Scientist: The target is a pyridoxamine 5'-phosphate oxidase family protein from Flaviflexus: MSIPVEPARFARVTKAFASGVLIAHHPEEGIRVLTVDPDFDEQGSAAITGVRGSILDAAAGDSRMTIVWQPTVAHGWTLIYDGRVDPASPRLVAGADETDALVLTPVSGMLHRPSSHADGPEWIWPDR

The starting binder is a nanobody, numbered sequentially rather than by an antibody scheme: QVQLQESGGGLVQAGGSLRLSCAASGTISSIFFAGWYRQAPGKEREFVATISLKGRPNYADSVKGRFTISRDNAKNTVYLQMNSLKPEDTAVYYCAVLARDVSPSGTYEVYWGQGTQVTVSS

In silico complex, binder last:
Amino acid sequence: MSIPVEPARFARVTKAFASGVLIAHHPEEGIRVLTVDPDFDEQGSAAITGVRGSILDAAAGDSRMTIVWQPTVAHGWTLIYDGRVDPASPRLVAGADETDALVLTPVSGMLHRPSSHADGPEWIWPDR
Amino acid sequence: QVQLQESGGGLVQAGGSLRLSCAASGTISSIFFAGWYRQAPGKEREFVATISLKGRPNYADSVKGRFTISRDNAKNTVYLQMNSLKPEDTAVYYCAVLARDVSPSGTYEVYWGQGTQVTVSS
């Protein structure tokens, strides 16, 4: 069961969730995962700080990354954001914990749950 | 077409305070990050403070507890409140932003101000 989520909705929709998980493919190390709390602009671009060097290396090899938020209630909805690394990401140097900022531009977004979870709460848009 | 204007620098005695402002103008749709950086003569530019879109600050260890970064998204302005200033804080202070143009095809880019001098005398 899937509901499309327009990129512009992510700033609001993510308020219904806790931390996300960033998933990237590193050409040498395989799948890399990192807990993230992205900031979204009104067009659905995401900013992530505190990104480690292996994630930045993955971005150089494959510009596509995914963020997944798990449901906060039993049989709730999973939120999925597919993004592409913005070329500006490596140019802004911050402090020790923010020198590796990552910016994603949106490719697609959706809510998902398996049909076996259909007894869970209906999806309600946070700011209708 | 984004332009940054710093203000608030000057000469101050040790232990004093200054408030720097960085006003961003032009065709800005959003500012993901904004920050202050400084460069003393003969030294490399160094990080001072940054602030995220949601207002999360980060500070260099040398300024923690003395400096406070803030932003006003309605005015596209970033502030640096500098308290308990020391002679070693003497530098040119630069504002930088990671910002997106209002155009539909606009991408994020880094913009820098021209800098403002801060001089702390003993």

Colleague: All the structures and outcomes here come from computational prediction, not from an assay.

Scientist: In the first trial, does changing the binder's F to T at position 32 and R to H at position 56 favour or disfavour binding?

Colleague: It strongly disfavours predicted binding. The binder's F32, in CDR1, nestles against target D39, F40, D41, S45, A46, A47 and V103, all in strands, while its R56, in CDR2, only grazes the target. The variant cannot be placed reliably. Threonine is probably too small to cover that patch, though the edits aren't separated. The starting design remains the baseline.

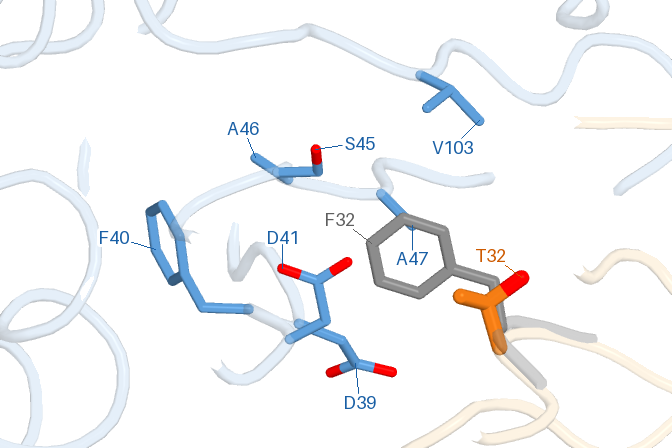
F to T at position 32, overlaid on the earlier pose, with the old side chain gray, the new one orange, and target residues including D39, F40 and V103 blue. The close-ups each come from a single predicted structure, whose polar contacts are dashed; the description keeps to bonds found in a majority of the models.

Scientist: Does Y to R at position 108, with V to I at position 110, raise binding?

Colleague: It doesn't; predicted binding falls sharply, and both are dropped. In the binder's CDR3, Y108 hydrogen bonds to target D41 and leans on target V103, while V110 rests against target R91 and L92. No dependable complex emerges afterwards. Arginine could pair with aspartate but may replace the ring poorly, or the larger isoleucine may crowd its neighbours.

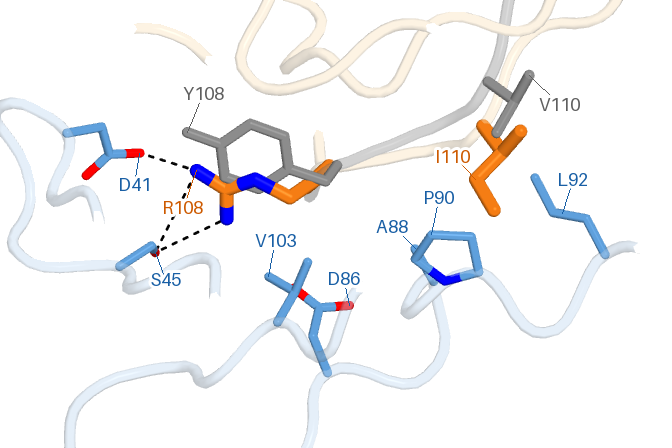
Y to R at position 108 and V to I at position 110, with target residues including D41, L92 and V103.

Scientist: Would F to Y at position 32 and L to V at position 53 hurt how this binder sticks?

Colleague: Yes, they're predicted to hurt badly, so the baseline stands. The binder's F32 covers the strand patch and its L53, in CDR2, lies against target D39; the variant has no trustworthy pose. The patch may lack room for tyrosine's hydroxyl, or valine's shorter, branched shape may fit poorly.

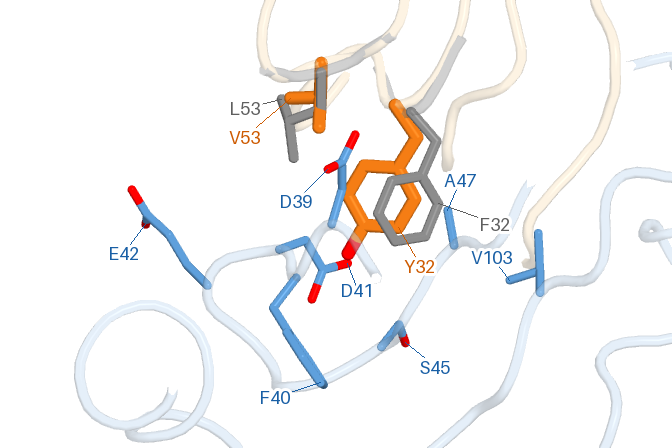
F to Y at position 32 and L to V at position 53, overlaid on the earlier pose near target D39, F40 and D41.

Scientist: In the model, does S to T at position 30 tighten or loosen the complex?

Colleague: It tightens the modelled complex and becomes the baseline. Serine at this CDR1 position hardly reaches target D41, whereas threonine sits against it, plausibly thanks to its extra methyl group. Hydrogen bonds also appear elsewhere, from the binder's L53 backbone to target D39 and from its N58 to the backbone of target A94.

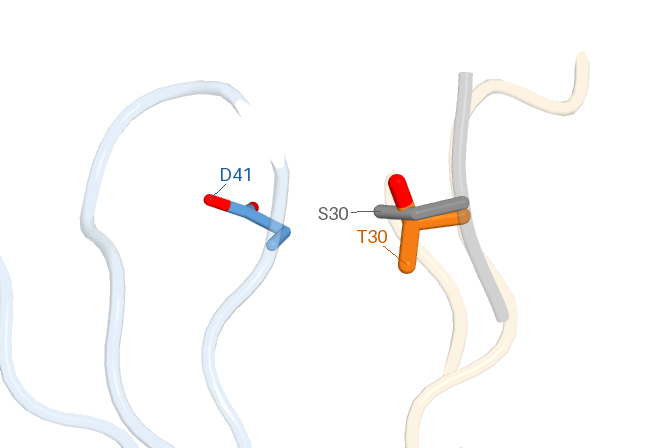
S to T at position 30, beside target D41.

Scientist: Are F to M at position 33, K to Y at position 54 and R to N at position 56 expected to increase affinity?

Colleague: No; a decrease is expected, and none is kept. In CDR1, methionine retains phenylalanine's contact with target T49 but trades target A101 for L92 and A94. In CDR2, tyrosine still touches target D39 and adds a hydrogen bond to the target's F40 backbone. Binder F47 also gains contact with target A96. Asparagine, however, loses arginine's salt bridge to target D39 and its hydrogen bond to the target's D37 backbone. Removing two positive charges near these aspartates may outweigh the gains.

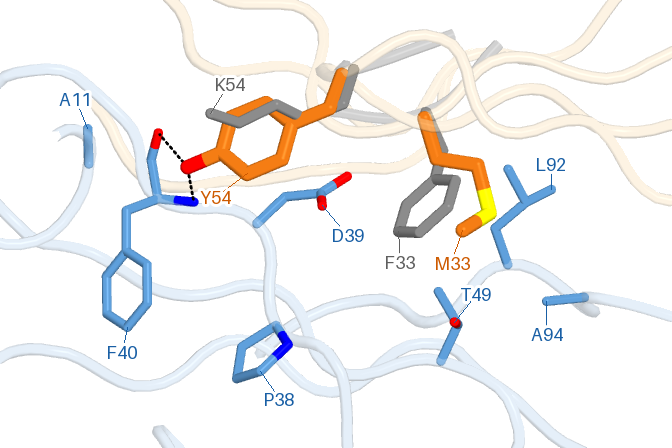
F to M at position 33 and K to Y at position 54, with target residues including D39, F40, T49 and L92.

Scientist: Does the variant with S to K at position 52 outperform the baseline?

Colleague: No, it underperforms in the prediction, so serine stays. This small CDR2 residue hydrogen bonds to target D39. Lysine merely brushes target D39 and T49, and binder F32 loses touch with target V103. The charge looks suitable, but the side chain is probably too long for a spot where a short hydroxyl fits.

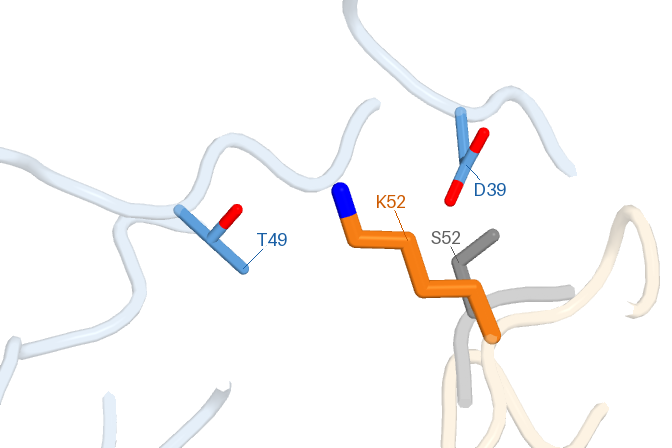
S to K at position 52, with target D39 and T49.

Scientist: How about F to Q at position 32 with L to I at position 53: favourable or unfavourable?

Colleague: Very unfavourable for predicted binding, and neither carries forward. Binder F32 normally spans the strand patch, while L53 meets target D39 through both packing and a backbone hydrogen bond. With the edits, the binder's placement becomes uncertain. Flexible, polar glutamine may be a poor substitute for a flat ring, but isoleucine could also be responsible.

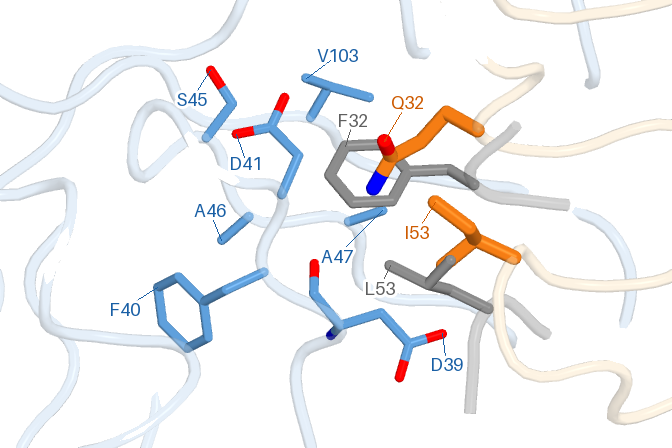
F to Q at position 32 and L to I at position 53, with target residues including D39, F40 and V103.

Scientist: Tell me whether S to G at position 105 and T to G at position 107 raise binding.

Colleague: They do in the prediction, and both join the baseline. Neither CDR3 position has a lasting contact with the target before or after, so contacts don't explain the gain. Glycine permits backbone angles that other residues disfavour, which might help the loop settle.

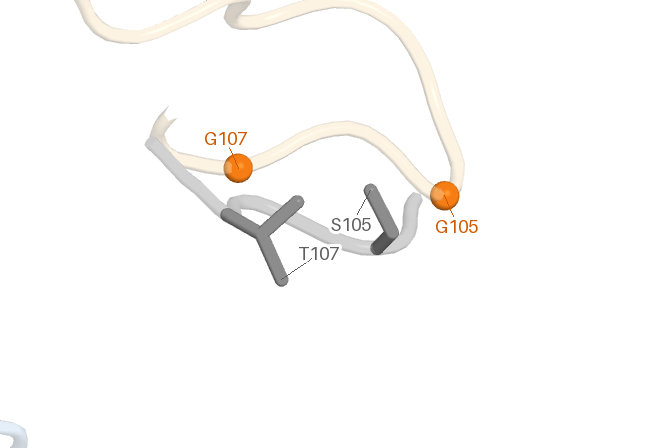
S to G at position 105 and T to G at position 107, with no target residue near enough to draw.

Scientist: Would F to V at position 33, R to E at position 56 and V to S at position 102 hurt?

Colleague: No, they're predicted to help, actually, and all three are kept. At binder position 33, phenylalanine touches target A47, T49 and A101, whereas valine meets target L92, a reasonable hydrophobic pairing. Binder R56 only skims target D37 in this baseline, so there may be little to lose when glutamate makes no persistent contact. Position 102, in CDR3, has none either way. No single edit can take the credit.

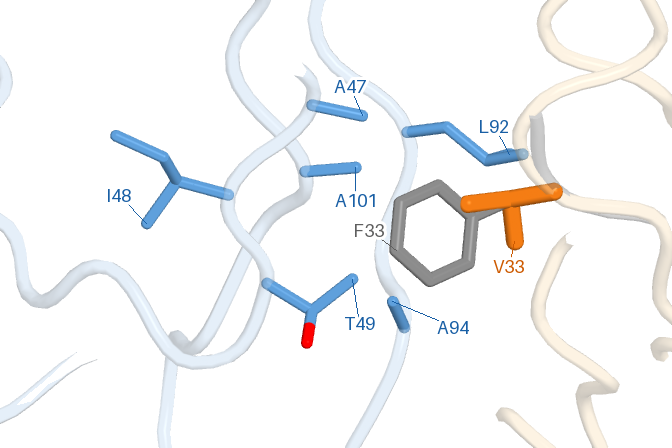
F to V at position 33, with target residues including A47, T49, L92 and A101.

Scientist: Do T to Y at position 50 and L to K at position 53 tighten or loosen the complex?

Colleague: They loosen the modelled complex, so the baseline is unchanged. Binder T50, in CDR2, rests on target A94 and hydrogen bonds to its backbone; tyrosine gives that up and touches target T49. Lysine stays against target D39 and hydrogen bonds to the target's F40 backbone, and the binder's backbone at 53 and 54 gains bonds to D39. These additions may not make up for losing threonine's close fit to the target loop.

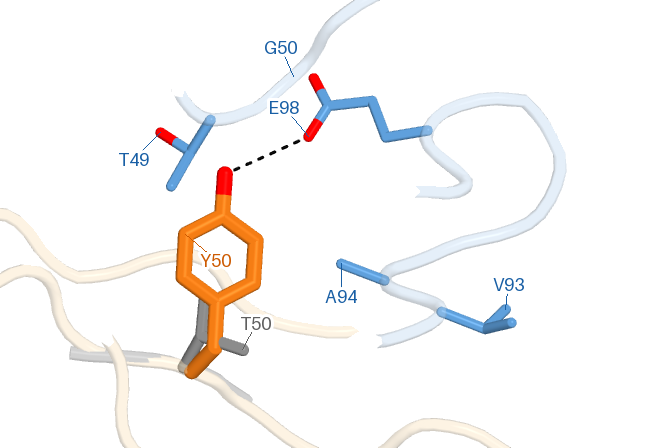
T to Y at position 50, with target residues including T49, V93 and A94.

Scientist: Should we expect higher affinity from F to H at position 32, V to I at position 33 and L to I at position 53?

Colleague: No; a large decrease is expected, and all are discarded. The baseline residues contact the target's strand patch, L92 and D39 respectively, and the variant finds no convincing arrangement. Histidine keeps a ring but is smaller and more polar, which may matter, though either isoleucine could contribute.

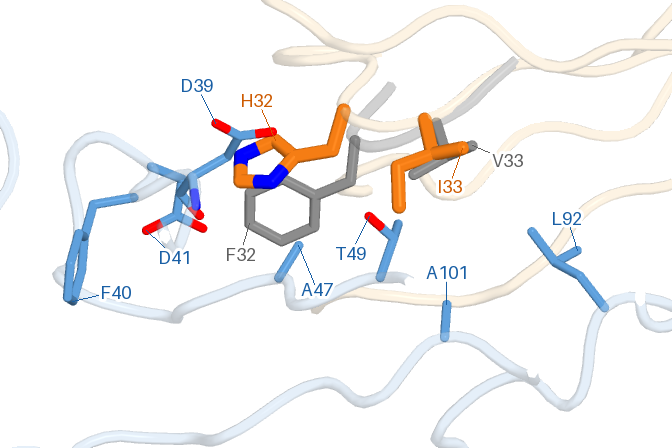
F to H at position 32 and V to I at position 33, with target residues including D39, F40, A47 and L92.

Scientist: Does T to K at position 30, with V to S at position 97, beat the baseline?

Colleague: No, it's predicted to fall far short, and neither stays. Binder T30 lies against target D41, while V97, in CDR3, scarcely meets target L92. The new pose is too uncertain to read. Lysine may be too long for threonine's place, or serine may remove hydrophobic support at the base of CDR3.

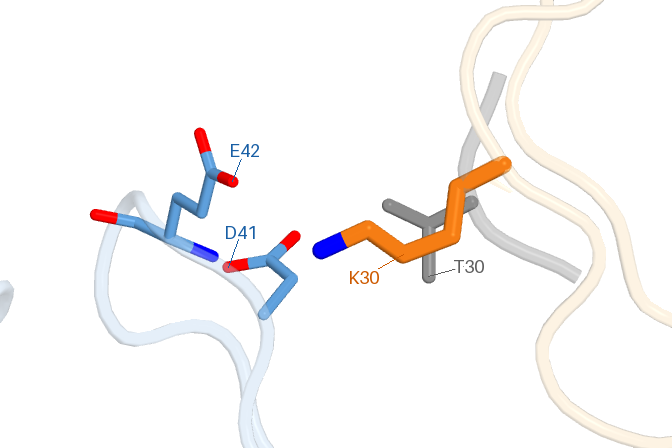
T to K at position 30, overlaid on the earlier pose near target D41 and E42.

Scientist: Do the binder edits F to Y at position 32, N to S at position 58 and A to G at position 96 favour binding?

Colleague: They heavily disfavour it in the model, so we keep the baseline. Besides altering the ring on the strand patch, they shorten binder N58, which hydrogen bonds from CDR2 to the target's A94 backbone, and trim binder A96, a CDR3 residue grazing target L92. No reliable pose results. Both variants with tyrosine at 32 fare badly, suggesting its hydroxyl is unwelcome, but both carry other edits.

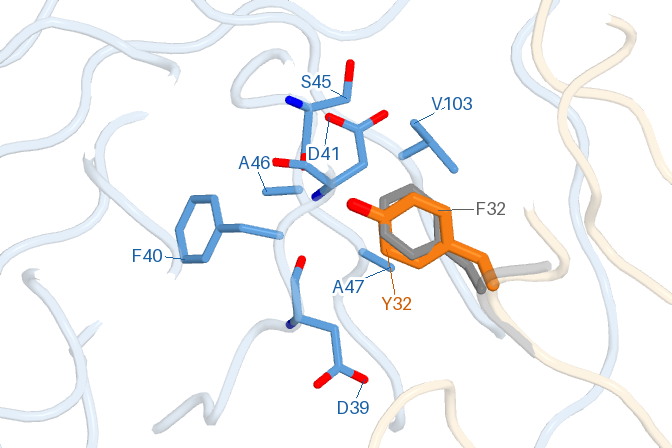
F to Y at position 32, overlaid on the earlier pose near target D39, F40, D41 and V103.

Scientist: Does L to I at position 53 alone raise binding?

Colleague: It doesn't; it lowers predicted binding greatly, and leucine stays. Isoleucine still touches target D39, but neighbouring binder K54 loses its hydrogen bond to the target's P38 backbone. That hardly explains so large a drop; branching next to the backbone may strain CDR2. It also means the earlier trials containing isoleucine at 53, and perhaps valine, can't be blamed simply on position 32.

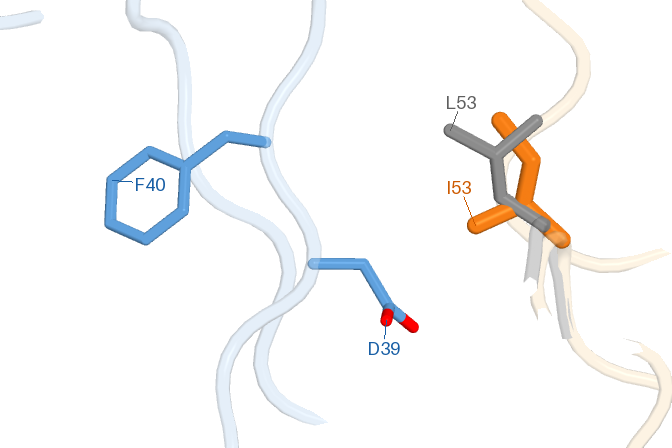
L to I at position 53, with target D39 and F40.

Scientist: Would F to S at position 32 and L to M at position 98 hurt?

Colleague: Yes, they're predicted to hurt severely, and neither is adopted. Binder L98, in CDR3, touches target P90 and V103, sharing V103 with binder F32. The variant cannot be positioned with confidence. Serine probably leaves much of the strand patch uncovered, and methionine may disturb the adjoining packing.

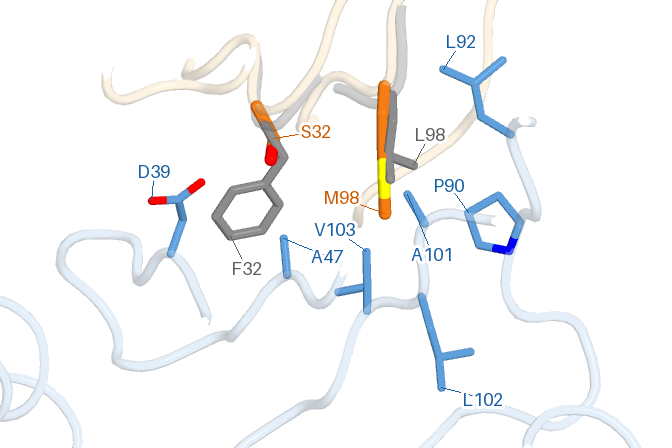
F to S at position 32 and L to M at position 98, overlaid on the earlier pose near target D39, A47, P90 and V103.

Scientist: Which design is best overall?

Colleague: The one carrying S to T at position 30, F to V at 33, R to E at 56, V to S at 102, S to G at 105 and T to G at 107. It is predicted to bind far better than the start, with a confidently modelled interface: QVQLQESGGGLVQAGGSLRLSCAASGTISTIFVAGWYRQAPGKEREFVATISLKGEPNYADSVKGRFTISRDNAKNTVYLQMNSLKPEDTAVYYCAVLARDSSPGGGYEVYWGQGTQVTVSS

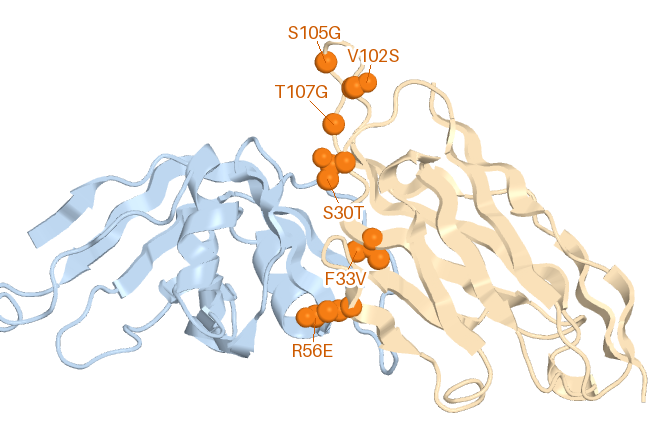
The whole final complex, with the target pale blue, the binder pale orange and side chains that differ from the start as orange spheres.

Scientist: So what does this target want from a binder?

Colleague: The predictions favour phenylalanine at binder position 32, covering the target's strand patch. Every variant replacing it fares far worse, although none changes it alone.

Around the target's aspartates, they favour well-fitted side chains and polar partners. Target D39 takes the binder's L53 and a salt bridge from K54. Target D41 takes the binder's T30, a hydrogen bond from Y108 and a salt bridge from R100.

Along the target loop from P90 to G95, they favour hydrophobic contact from binder V33, Y37, F47, L98 and V110, with Y37, T50 and N58 hydrogen bonding to the loop's backbone. Away from the contacts, the glycine pair at binder positions 105 and 107 helps.

They argue most directly against isoleucine at 53 and lysine at 52 and, less certainly, against a bulky ring at 50 or lysine at 30. Even beside this acidic surface, an added positive charge seems no substitute for a side chain that fits.